Student: The target is a bacterial SCP orthologue domain-containing protein from Mycobacteriales.

Target sequence: MASRRSADPAKTLEAVSAVADWLRDPQRESPARAQLAEAVRLTARTLAAVAPGASVEVRVPPFVAVQCISGPKHTRGTPPNVVETDARTWLLLATGLLDIADAGASVQMSGSRAAEVAHWLPVVRIDP

Starting binder: GEEYAGYSPLDKELVNAMAAASEILDLLRSGSIKSEKDRKIARKQLKEFRKLFEENGVDYDFN

Tutor: All structures and outcomes here are computed rather than measured.

Student: Rank S22Q+S32N against the starting design: which is predicted to bind more strongly?

Tutor: The starting design. Its S22, in helix 2, hydrogen-bonds to target E57 and R59, while loop residue S32 only grazes target R76. The variant cannot be placed reliably. Glutamine may be too long for position 22, but the two substitutions are not tested separately.

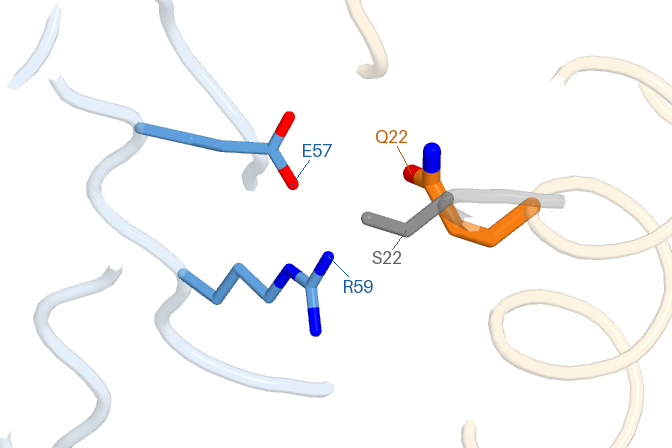
S22Q beside target E57 and R59, with the old side chain gray, the new one orange and target residues blue. Dashes in these pictures mark polar contacts in a single prediction; the text goes by what most predictions agree on, which may be fewer bonds.

Student: Does predicted binding rise after Y7M?

Tutor: No, it stays flat. The binder's loop tyrosine hydrogen-bonds to the backbone of target P61 and rests against P62 and F63. Methionine makes no lasting contact, so those interactions seem dispensable.

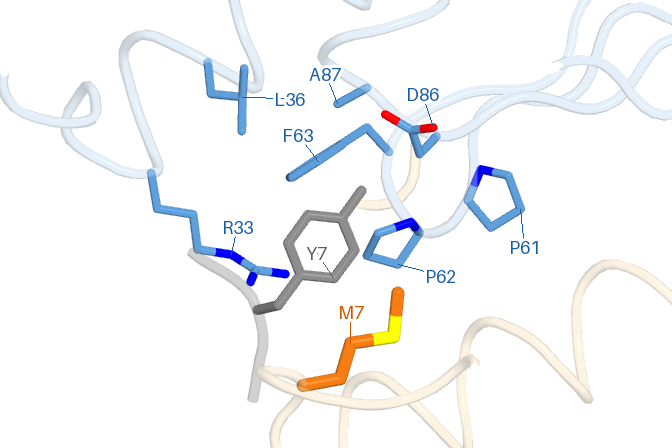
Y7M with target residues including P61, P62 and F63.

Student: Is A5V+Y60I a predicted improvement?

Tutor: No, a setback. Binder A5, in helix 1, touches target S30 and P31. Y60, on the binder's strand, lies against target A65 and hydrogen-bonds to E57. The variant's position is uncertain, and either substitution could be responsible.

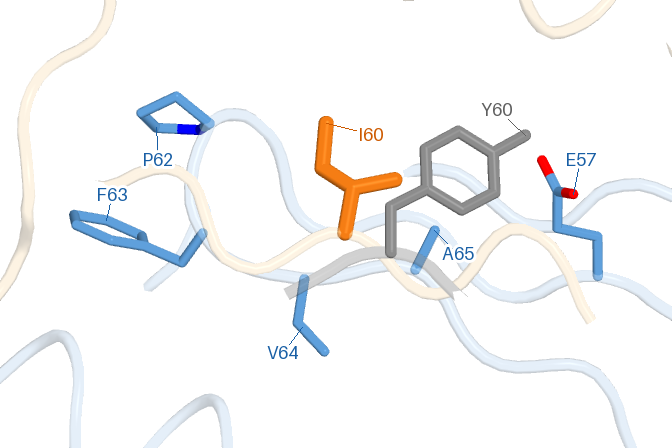
Y60I laid onto the earlier design's pose, near target E57, V64 and A65.

Student: Which should bind more strongly, Y4F+Y7L or the current lead?

Tutor: Neither; they look equivalent. Binder Y4, in helix 1, meets target W22, D86 and R88, and Y7 meets target P61 to F63. Neither replacement holds a steady contact, suggesting that these tyrosines contribute little. The starting design stays.

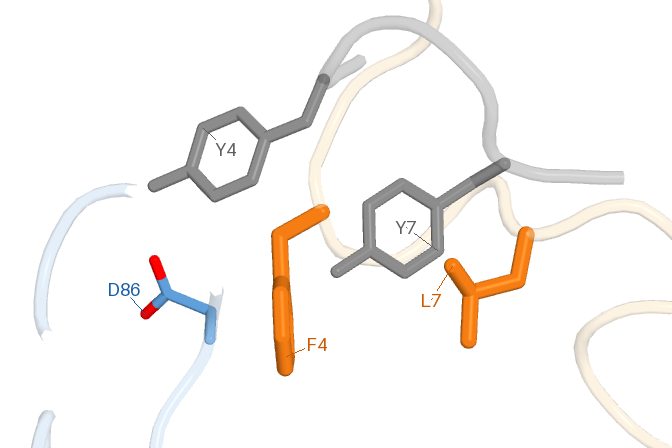
Y4F+Y7L near target D86, with the old binder laid onto the new pose.

Student: Does D59Q raise predicted binding?

Tutor: No, it falls. D59, on the binder's strand, forms salt bridges with target R5 and R45, while its backbone pairs with target F63 and A65. Glutamine yields no dependable pose, probably because this arginine-rich patch favors a negative charge.

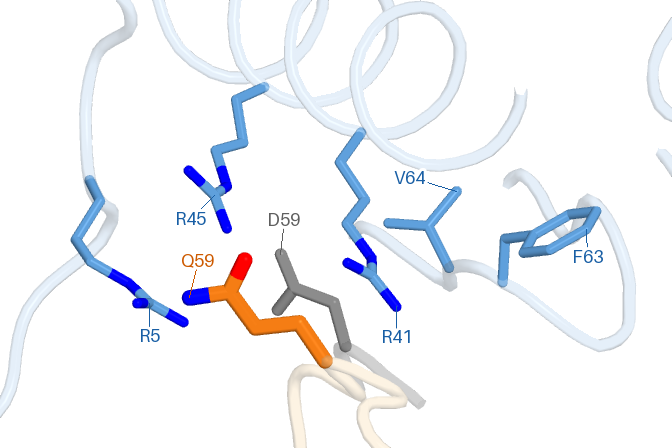
D59Q laid onto the earlier design's pose, near target R5, R41 and R45.

Student: Is D11Q+L14F expected to improve on the current lead?

Tutor: No, it ranks worse. Both original residues sit in helix 2 against target P62, and D11 also forms a salt bridge with target R33. The variant has no clear placement. Lost charge, added bulk or both could explain that.

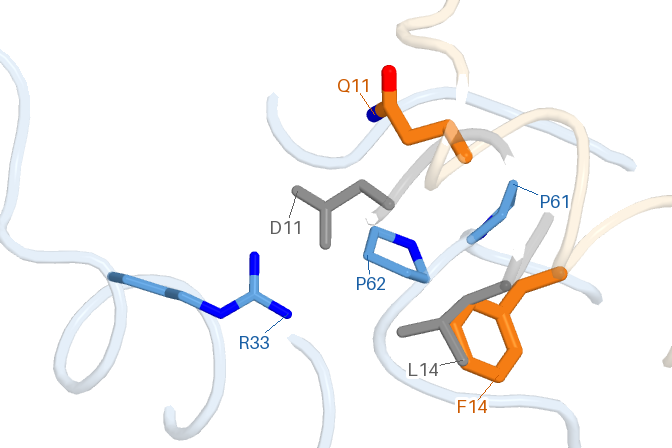
D11Q+L14F beside target R33, P61 and P62.

Student: How does E3W+D59E rank against the current lead?

Tutor: The variant is predicted to bind far more strongly and becomes the current lead. Binder E59 keeps the salt bridges and backbone pairing, and its longer side chain now also lies along target R5 and R45. In helix 1, E3 only brushes target S30, and W3 only brushes target P61 and D86. Binder R29 also gains contact with target K73. This step cannot assign the gain to either substitution.

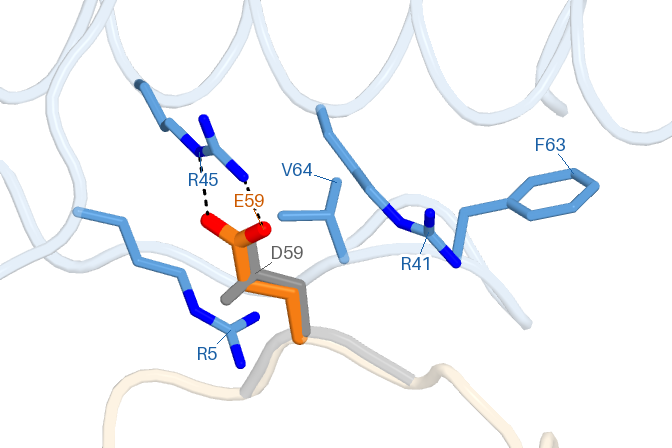
D59E among target R5, R41 and R45.

Student: Does computed binding rise with Y60L?

Tutor: No, it falls sharply. The binder's tyrosine rests on target A65, whereas leucine leaves no reliable pose. Since leucine is hydrophobic too, I infer that the flat aromatic ring matters, which also fits the step containing Y60I.

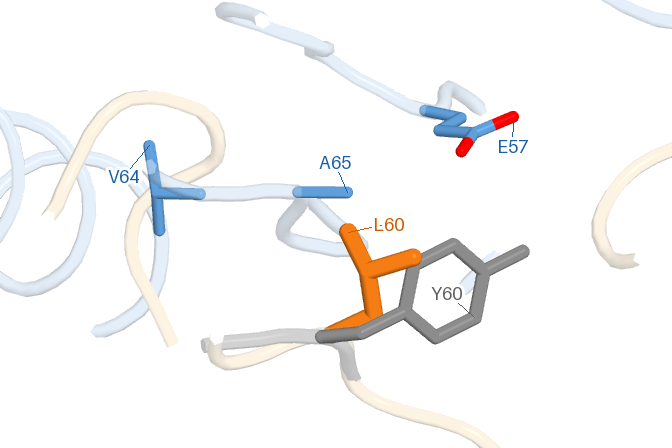
Y60L laid onto the earlier design's pose, near target E57, V64 and A65.

Student: Is G31E predicted to be better?

Tutor: No, far worse. The binder's loop glycine hardly reaches target R76, while glutamate forms a salt bridge with it. Other contacts appear too, though binder Y4 loses target L36. The contacts don't explain so large a drop; perhaps the loop needs glycine's backbone freedom.

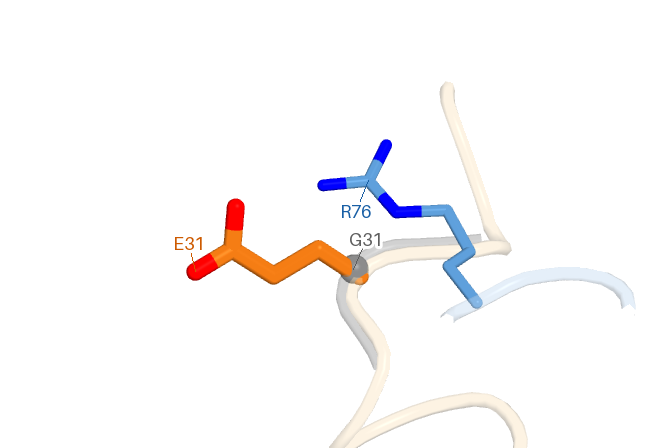
G31E beside target R76.

Student: Which is the stronger predicted binder, M18Q+N63R or the current lead?

Tutor: The current lead. Its M18, in helix 2, nestles against target R59, P61, P62 and V64. Glutamine keeps the proline contacts and hydrogen-bonds to the V64 backbone, but no longer packs against R59 or V64. The binder's terminal residue 63 makes only glancing contact either way. A polar group may suit this largely hydrophobic patch poorly, though N63R could contribute.

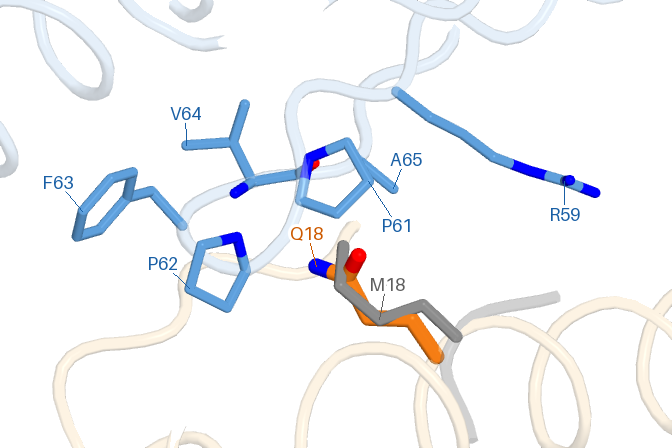
M18Q with target R59, P61, P62 and V64.

Student: Does predicted binding go up after G1P+Y60F?

Tutor: Yes, greatly, and both substitutions carry forward. Binder G1 only skims target D86 and S106, while P1 rests on target Q108. F60 keeps the ring against target A65, so the hydroxyl seems unnecessary. Binder W3 now lies against target E84 and T85 and hydrogen-bonds to the S106 backbone, though a few contacts elsewhere disappear. Proline may help seat that tryptophan, but neither substitution is isolated.

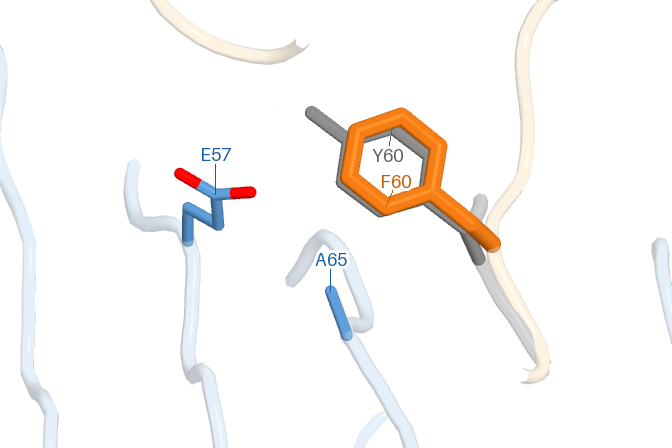
Y60F beside target E57 and A65.

Student: Is L25R a predicted improvement on the current lead?

Tutor: Yes, and it becomes the current lead. Binder L25, in helix 2, has no stable target contact. Arginine reaches target E57 for a salt bridge and lies against Q67. Binder R29 also gains a hydrogen bond to Q67, while binder D26 and S30 lose theirs to target H74 and R76. The new charge pair plausibly outweighs those losses.

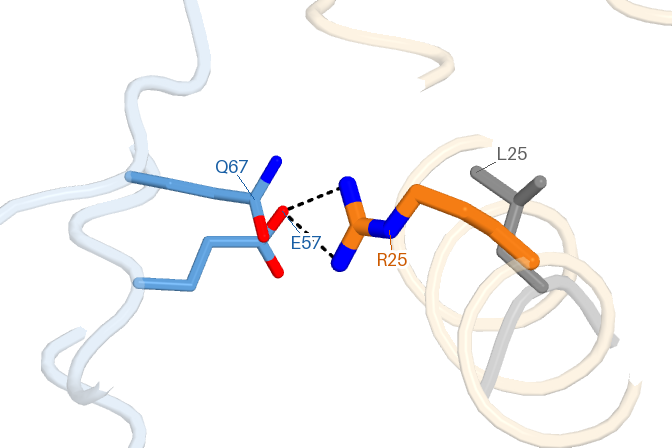
L25R beside target E57 and Q67.

Student: Rank S32Y against the current lead.

Tutor: Their predicted binding is equivalent, so serine stays. In this binder loop, serine scarcely reaches target R76, whereas tyrosine leans against it. Extra contact there apparently adds little.

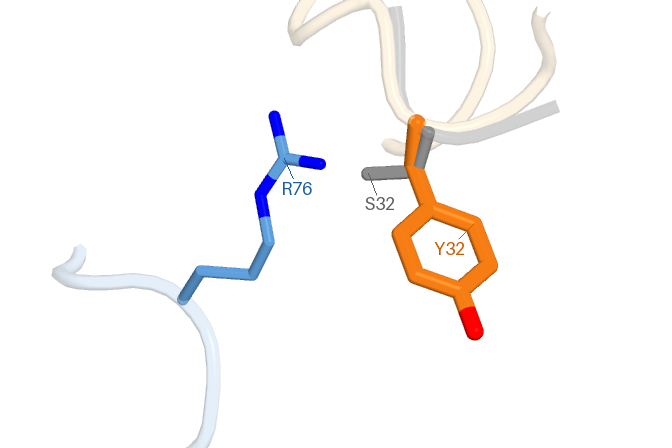
S32Y beside target R76.

Student: Does modelled binding rise after R29K+E59D?

Tutor: No, it stays level, and neither is kept. In helix 2, lysine retains arginine's hydrogen bond to target Q67 and remains near the like-charged K73, without packing against it. Binder D59 preserves the salt bridges to target R5 and R45 and the backbone pairing. Either acid seems workable, unless the substitutions offset each other.

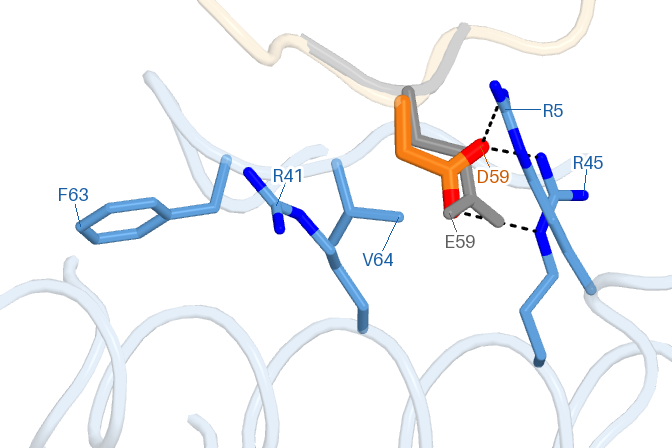
E59D among target R5, R41 and R45.

Student: Is W3F+E59D expected to be an improvement?

Tutor: No, it is worse. Binder W3 spans target P61, E84, T85, D86 and S106. The smaller phenylalanine touches target T85, D86 and Q108, and cannot donate the hydrogen bond to the S106 backbone. Binder D59 forms salt bridges with target R4 and R45. Because E59D is tolerated alongside R29K, losing tryptophan is the likelier cause.

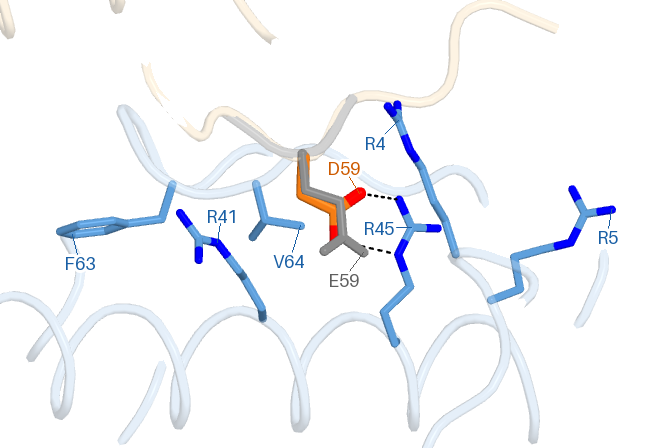
E59D with target R4, R5, R41 and R45.

Student: Which should bind more strongly, D11P+M18Y or the current lead?

Tutor: The prediction favors the current lead by far. Its D11 pairs with target R33, and its M18 covers target P61, P62, V64 and A65. The variant has no trustworthy pose. Proline removes the charge and may distort helix 2, while tyrosine may crowd the patch; their effects cannot be separated.

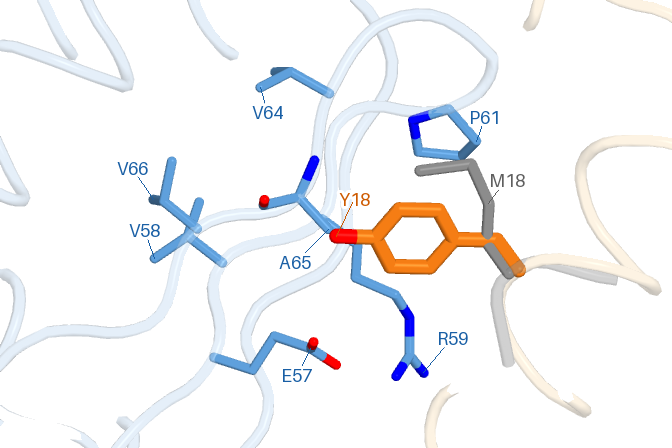
M18Y laid onto the earlier design's pose, near target P61, V64 and A65.

Student: Which design is best overall?

Tutor: The one carrying G1P+E3W+L25R+D59E+Y60F. It is predicted to bind far better than the start, with a confidently modelled interface.

Its sequence: PEWYAGYSPLDKELVNAMAAASEIRDLLRSGSIKSEKDRKIARKQLKEFRKLFEENGVEFDFN

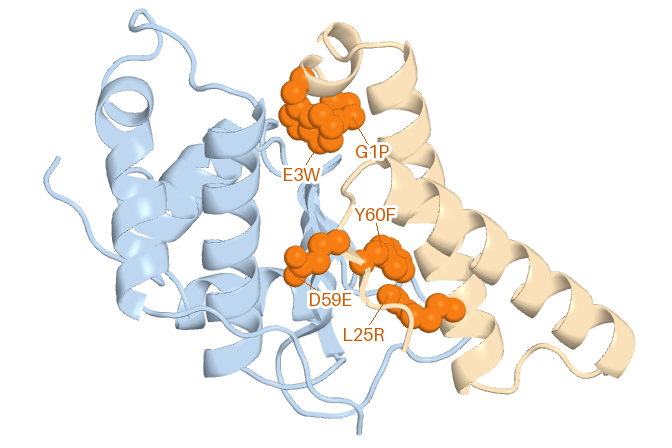
The whole final complex, with the target pale blue, the binder pale orange and side chains that differ from the start as orange spheres.

Student: What does this target want from a binder?

Tutor: The predictions favor a binder strand paired with target F63 and A65, with an acid at 59 for target R5 and R45 and an aromatic ring at 60. In helix 2, they favor arginine at 25 for target E57.

Less directly, paired substitutions support tryptophan at 3 near target E84 to D86 and S106, perhaps helped by proline at 1. They also support aspartate at 11 for target R33, leucine at 14 and methionine at 18 around target P61 and P62, and a small hydrogen-bonding residue at 22.

They argue against neutralizing binder position 59, making 60 aliphatic or replacing G31 with glutamate, and they show no benefit from adding contacts to target R76.